Side-chain substitutions in a minibinder against a conjugal transfer protein

An arginine, set in a loop just ahead of a strand, was the most distinctive residue of this site on the conjugal transfer protein. An aspartate followed it in the chain, and a nearby strand presented a run of hydrophobic side chains. A 91-residue minibinder against this surface was varied one substitution at a time, and each variant was compared with the reference, the best design up to that point. All structures and binding outcomes described here were predicted by computation, and none was measured.

Target sequence: MDSSTAEWIRCPVCGGKTRDKMRKDTILQNFPLFCPKCKHENLINVRDLQIVIITEPAAKTQSR

Starting binder sequence: LETFTVVTNGVTTTLRRDDNGNLIITTIGDNSFLETEFMAYESRAAFRFMKRKLRIMAKQKLSAQEAAMFVEMAVKEFALAVKNGEISPHQ

Structure prediction before any mutation:
Amino acid sequence: MDSSTAEWIRCPVCGGKTRDKMRKDTILQNFPLFCPKCKHENLINVRDLQIVIITEPAAKTQSR
Amino acid sequence: LETFTVVTNGVTTTLRRDDNGNLIITTIGDNSFLETEFMAYESRAAFRFMKRKLRIMAKQKLSAQEAAMFVEMAVKEFALAVKNGEISPHQ
């Protein structure tokens, strides 16, 4: 079947392993990722194994 | 080794133990995969708690991401309940 491996989602701040694993086809939007090392929760987007922290409201600032 | 699976709204969530006794919860939906590892060593209470939570979850029509978030919250609930002495430590 599929030999693709799940990969650990790493905290985008400290690089520590989290409790969650993803695959290349995983899509998360505004997912509240908890990092057990930092003890912080960060909202992330995930696509194509890329993890991006969601920063509040500057994401689309056309006209503002 | 016991495995417990719920399927609802096209999302399959499986609760199992690995060879080290850790609980593994895998959530699979349409074009989506997420797996959560809960490091509860030899706690039958943890398996029972999560099984009960997954049964509650299965009554809802959650997306794969919503199911994964439900699992994350349930793991935190178990850890807090043990810390507060609300769940029996009988293992």
């Amino acid at each position: 079947m599929d030999s693709s491996t799940a990969e650990w989602i790493r905290c985008p701040v400290c690089g520590g392993k989290t409790r969650d694993k993803m695959r290349k086809d995983t899509i998360l939007q505004n997912f509240p990722l908890f990092c057990p090392k930092c003890k912080h929760e960060n909202l992330i987007n995930v696509r194509d194994l890329q993890i991006v922290i969601i920063t509040e409201p500057a994401a689309k600032t056309q006209s503002r | 080794l016991e495995t417990f699976t719920v399927v609802t709204n096209g999302v399959t969530t499986t609760l199992r133990r690995d060879d080290n006794g850790n609980l593994i919860i895998t959530t699979i939906g349409d074009n989506s995969f997420l797996e959560t590892e809960f490091m509860a060593y030899e706690s039958r209470a943890a398996f029972r708690f999560m099984k009960r939570k997954l049964r509650i979850m299965a009554k809802q029509k959650l997306s794969a991401q919503e199911a994964a978030m439900f699992v994350e919250m349930a793991v935190k609930e178990f850890a807090l309940a043990v810390k507060n002495g609300e769940i029996s430590p009988h293992q």

In the starting model, binder strand 4 paired with the target through backbone hydrogen bonds, from binder F33, E35 and E37 to target T26, K21 and R19, respectively. Along that strand, L34 rested against target F31, T36 hydrogen-bonded to target D20, and E37 touched target W8. Binder helix 2 supplied the rest of the interface, with Q65 at target L28 and Q29, M69 over target F31 and P32, and E72 against target F31.

The substitution E72H, in binder helix 2, underperformed the starting design in silico. The glutamate had lain against target F31, close to the like charge of target D20. With histidine, the binder could not be placed on the target with confidence, so there were no new contacts to compare. A rigid ring may have fitted poorly where a flexible chain had been. The starting design remained the reference.

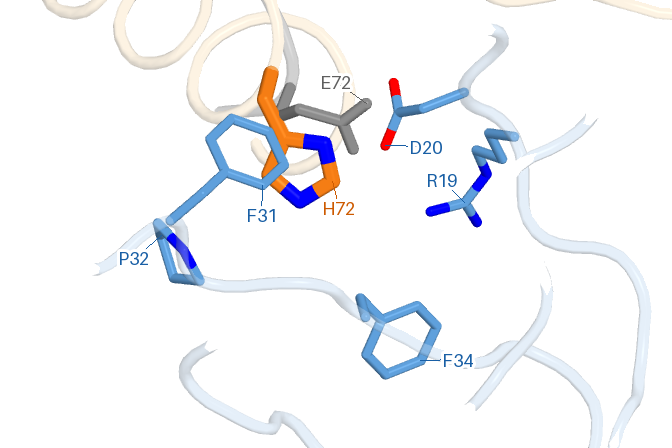
Binder E72H, with the variant laid onto the earlier design's pose, showing the old side chain in gray, the new one in orange, and target R19, D20, F31, P32 and F34 in blue. Here and below, any dashes link polar atoms that lie close in one sampled model; some don't hold up in repeat predictions, and the text doesn't count them.

With A79D, farther along helix 2, computed binding went up. The alanine had made no consistent contact with the target, whereas the aspartate formed a salt bridge with target R19. An arginine whose backbone is occupied in strand pairing still has a charged side chain to offer, and giving it a carboxylate partner probably accounted for the gain. This variant became the reference.

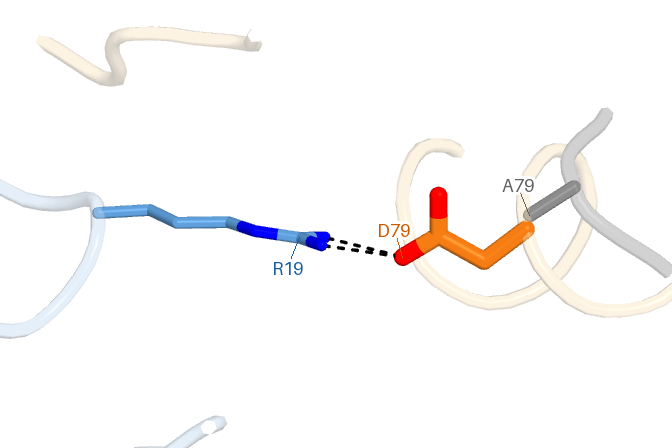
Binder A79D, shown with target R19.

The variant carrying S43A, in binder helix 1, ranked higher than the reference. Neither serine nor alanine held a contact with the target, but the interface shifted elsewhere. Binder F38 settled against target R19, binder E42 formed a salt bridge with that arginine, and binder V75 lost touch with it. Binder Q65 also gained a hydrogen bond to the backbone of target I27. Alanine favors a helix more than serine does, so it may have steadied helix 1 and the adjoining loop that bears E42. S43A was carried forward.

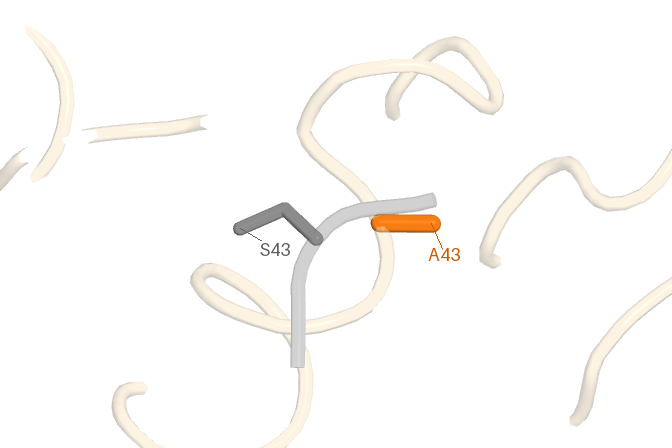
Binder S43A, with the old binder laid onto the new pose and no target residue near enough to draw.

E72N, in helix 2, lowered computed binding. In this reference, the glutamate touched target F31 and L33 and hydrogen-bonded to the backbone of target F34. Asparagine kept the F31 contact but bonded to the backbone of target P32 instead, and binder D79 came away from target F34. The shorter, neutral side chain apparently gave up more than it recovered by removing a negative charge near target D20. Glutamate was retained.

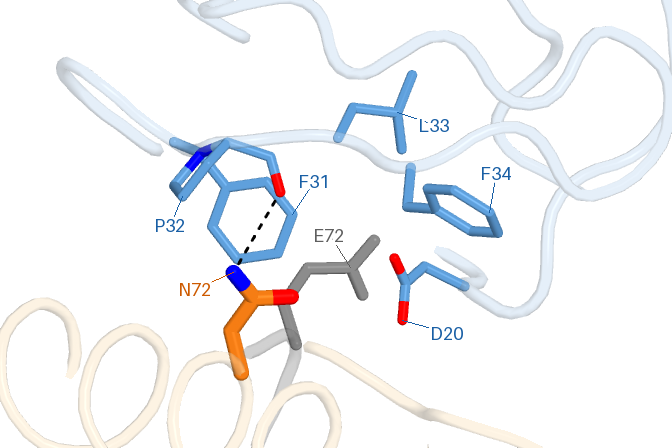
Binder E72N among target D20, F31, P32, L33 and F34.

On binder strand 4, F38L left the ranking about where it was. Leucine lay against target R19 as phenylalanine had, which suggested that an aromatic ring was not required there. Some contacts disappeared, including the salt bridge from binder E42 to target R19, while binder F33 gained a contact with target M22. The substitution was not adopted.

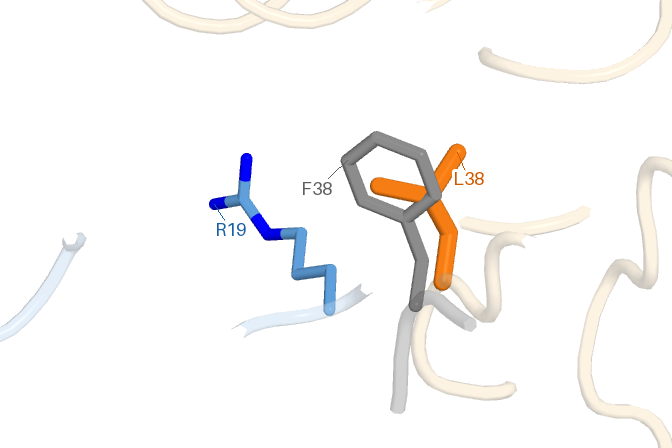
Binder F38L beside target R19.

M69R, in helix 2, outperformed the reference in silico. Methionine had rested on target P32. Arginine preserved that contact and added a hydrogen bond to the backbone of target Q29. Its neighbors on the helix also made new contacts: binder Q65 with target Q29, binder A68 with target F31, and binder E72 with target P32. The gain could have come from the new bond or from a helix that sat better without the methionine, and this comparison could not separate the two. M69R joined the reference.

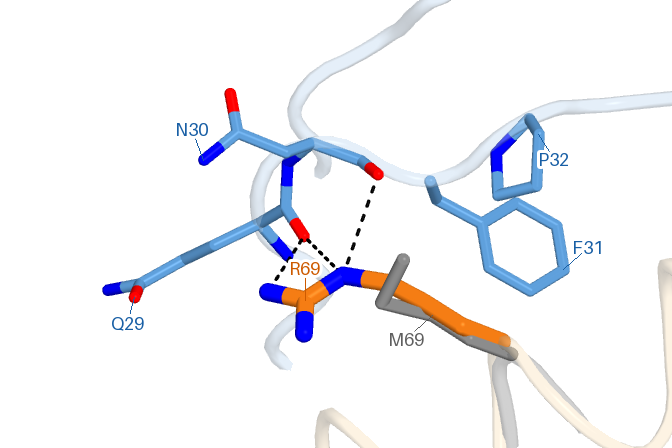
Binder M69R with target Q29, N30, F31 and P32.

When S32V was introduced into strand 4, computed binding rose. Serine had hydrogen-bonded to the backbone of target I27, while valine only grazed target T26 and I27. However, the adjacent binder N31 now lay against I27 and made a backbone-to-backbone hydrogen bond with it, and binder E37 gained a further hydrogen bond to target R19. Valine is branched at its beta carbon and favors strand geometry, so it plausibly helped extend the pairing between the chains. The variant became the new reference.

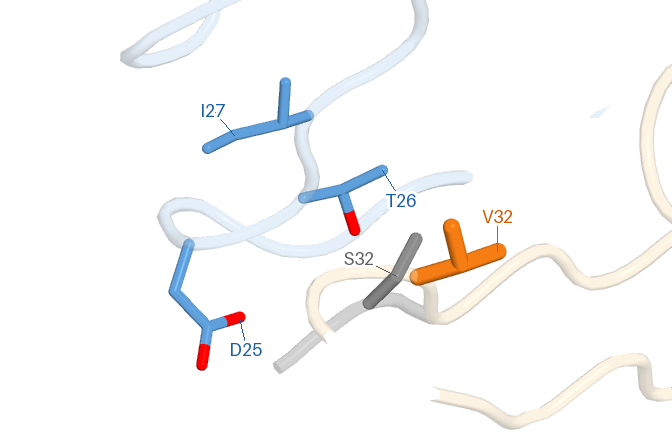
Binder S32V alongside target D25, T26 and I27.

The F38D variant, altered on the same strand, ranked far lower. Phenylalanine had leaned on target R19, and aspartate formed a salt bridge with it instead. At the same time, that arginine lost its salt bridge with binder E42 and its added hydrogen bond with binder E37, and binder R69 no longer lay against target N30. Aspartate is a poor strand former, and here it may also have competed with the acidic groups already around R19. Phenylalanine stayed.

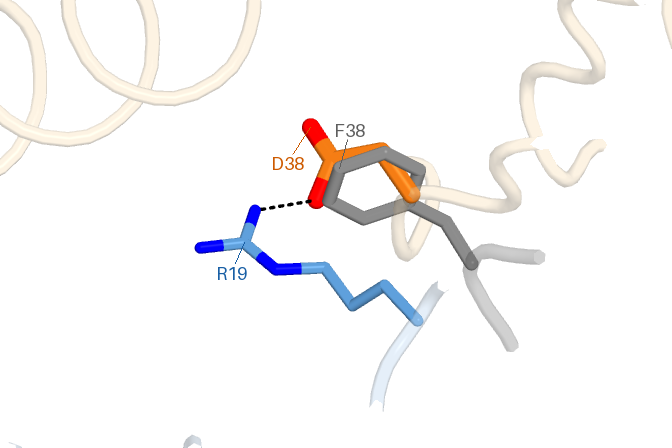
Binder F38D, shown with target R19.

E42F, in the binder loop before helix 1, underperformed in silico. The glutamate's salt bridge with target R19 was lost, and phenylalanine found no lasting contact in its place. Binder E37 also lost its added bond to R19, while binder E72 and D79 parted from target L33 and F34, respectively. Because the same salt bridge had vanished in F38L without a clear penalty, the wider loosening probably contributed to the decline. The reference was unchanged.

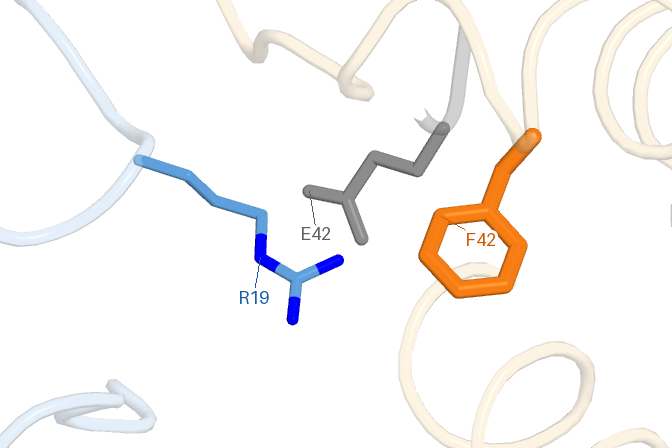
Binder E42F and target R19.

Computed binding fell sharply with E72L in helix 2. The glutamate had spanned target F31, P32 and L33 and bonded to the backbone of target F34. Leucine touched only target F31 and D20, and binder Q65, R69 and D79 each lost packing along the helix. Although this patch of the target is rich in hydrophobic side chains, its backbone is polar. A side chain unable to hydrogen-bond, pressed against a charged aspartate, was probably a poor match for it. The variant was set aside.

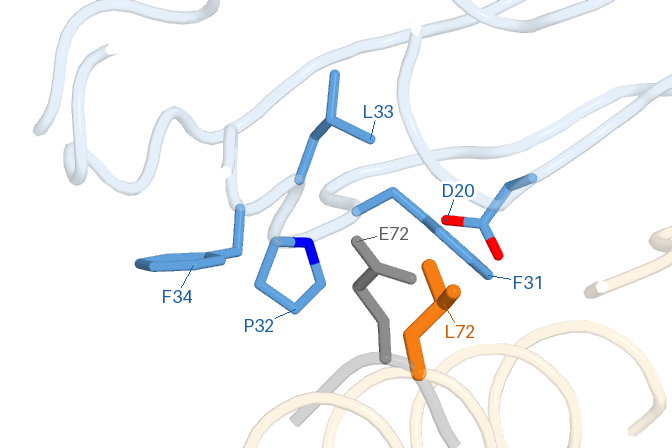
Binder E72L with target D20, F31, P32, L33 and F34.

E72Q, which exchanged the same carboxylate for an amide of similar size, ranked lower than the reference. Glutamine kept the contacts with target F31 and P32 and hydrogen-bonded to target D20, replacing a like-charge approach with a seemingly better pairing. Yet its backbone partner was target P32 rather than F34, and it missed target L33. Binder D79 also left target F34, and binder E37 left target W8. Holding the L33 and F34 stretch of the target thus appeared to matter more than relieving the repulsion, and E72 was kept.

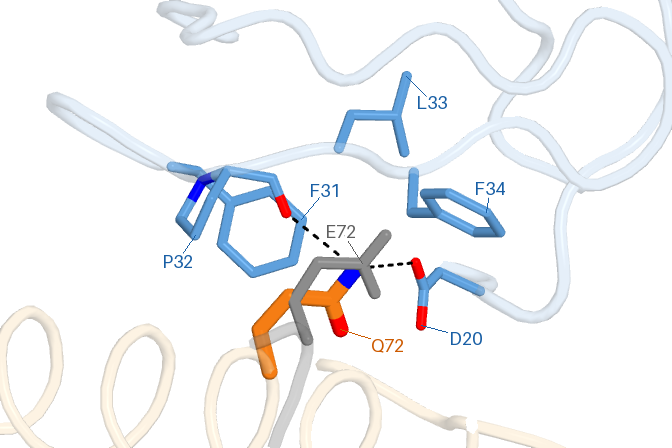
Binder E72Q among target D20, F31, P32, L33 and F34.

The strand 4 substitution F38L, now made in a reference containing R69 and V32, ranked about level with it. This time leucine made no consistent contact with the target, and target R19 also lost its salt bridge to binder E42 and its added bond to binder E37. The contacts did not explain why these losses cost so little. The reference kept F38.

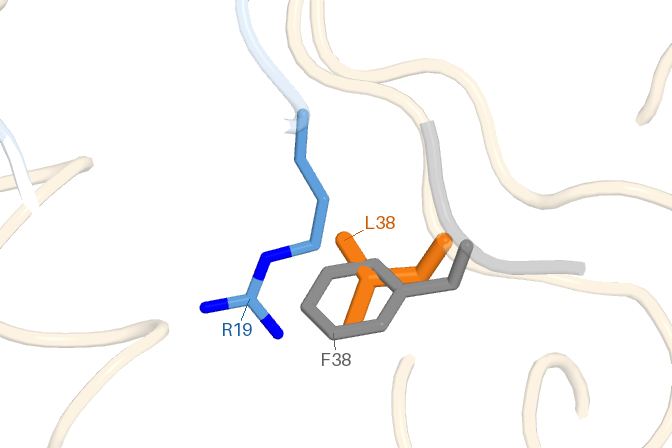
Binder F38L, drawn with target R19.

Shortening a helix 2 side chain with R69A made little difference to computed binding. Arginine had hydrogen-bonded to the backbone of target Q29 and N30 and touched target N30 and P32. Alanine retained only the P32 contact. The arginine's hydrogen bonds therefore seemed dispensable in this background, and the earlier gain from M69R may have owed more to the removal of methionine. R69A was not carried forward.

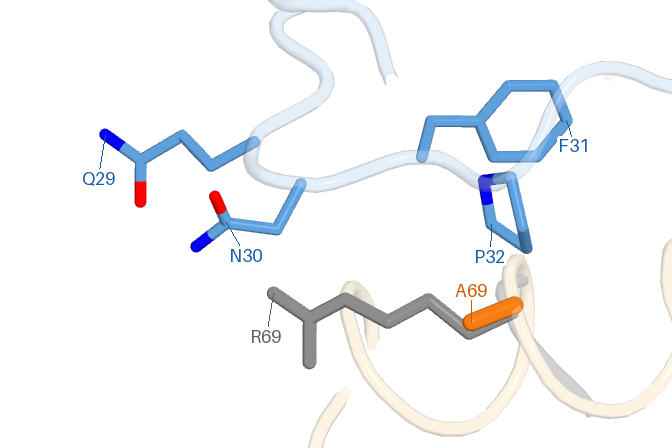
Binder R69A with target Q29, N30, F31 and P32.

R55K, in helix 1, neither outperformed nor underperformed the reference appreciably in silico. Neither side chain engaged the target in a sustained way, and both are long and positively charged, which was consistent with a neutral exchange. Arginine remained at this position.

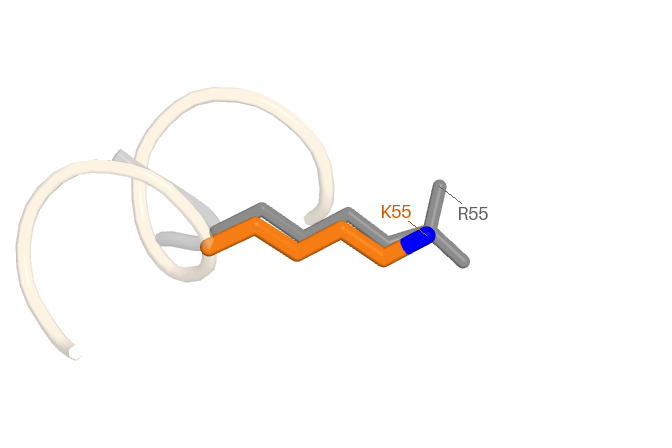
Binder R55K, with no target residue close enough to be shown.

The R69S variant, in helix 2, ranked about the same as the reference. Like alanine, serine touched target P32 and lacked the arginine's bonds to the target backbone. Binder Q65 lost its hold on target Q29, while binder V32, L34 and M73 picked up contacts with target L28, M22 and P32, respectively. This part of the interface seemed able to settle around a small residue at little cost. The reference again stood.

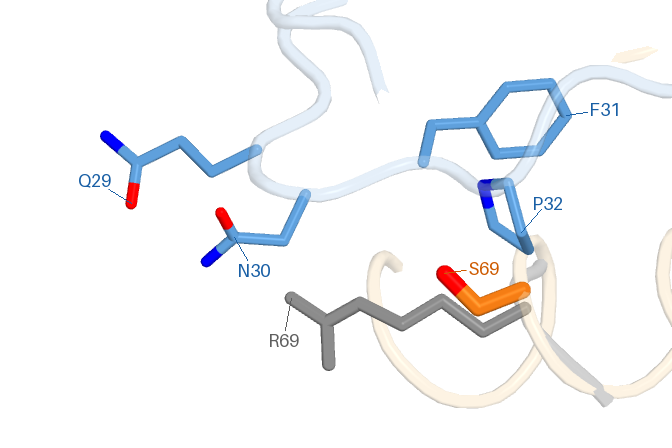
Binder R69S alongside target Q29, N30, F31 and P32.

With K51R, in helix 1, computed binding dropped steeply. The lysine had no regular contact with the target, and the arginine variant yielded no reliable model of the complex. The contacts offered no explanation, but the result showed that conserving charge did not guarantee a neutral prediction. Lysine was retained.

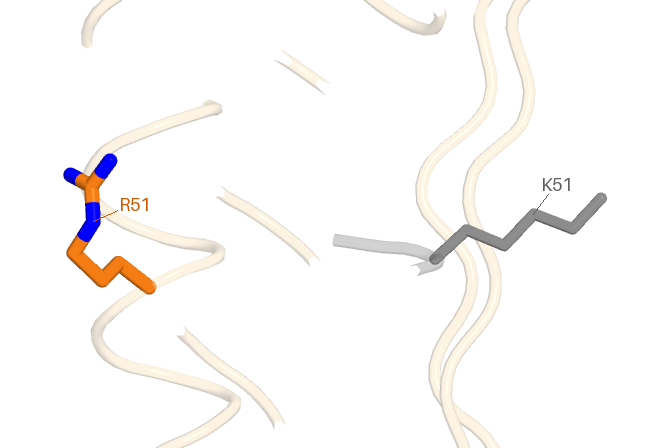
Binder K51R, with the variant laid onto the earlier design's pose and no target residue near enough to draw.

The best design of the series carried S32V, S43A, M69R and A79D. It ranked far higher than the starting design, and its interface was predicted with confidence.

Final binder sequence: LETFTVVTNGVTTTLRRDDNGNLIITTIGDNVFLETEFMAYEARAAFRFMKRKLRIMAKQKLSAQEAARFVEMAVKEFDLAVKNGEISPHQ

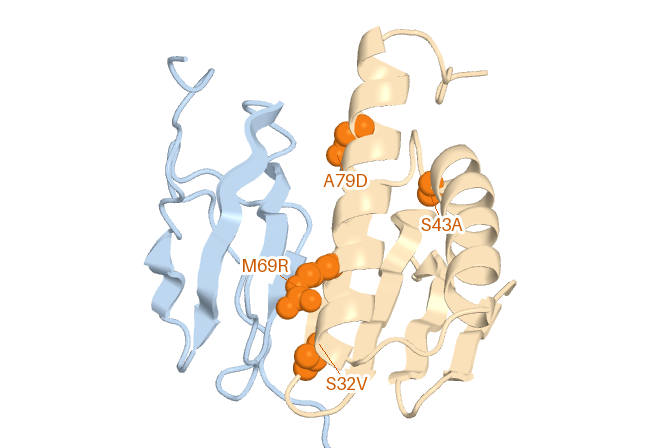
The whole final complex, with the target in pale blue, the binder in pale orange, and the side chains that differ from the start as orange spheres.

Taken together, the predictions favored a binder that paired its backbone with the target from binder N31 through E37, with binder F33 and L34 covering target R23 and F31. Valine at binder position 32 and alanine at 43 were preferred to serine, probably because they supported the local strand and helix. Around target R19, the favored arrangement had acidic side chains at binder positions 42 and 79 and a hydrophobic one, phenylalanine or leucine, at 38.

Along helix 2, the predictions favored covering the target from L28 to F34, with binder Q65 and A68 toward one end and K76, D79 and L80 against target F34 at the other. Binder position 72 called for glutamate despite the nearby target D20, whereas position 69 accepted arginine, alanine or serine. The binder residues to avoid, by these predictions, were histidine, asparagine, glutamine and especially leucine at 72, aspartate at 38, phenylalanine at 42 and arginine at 51.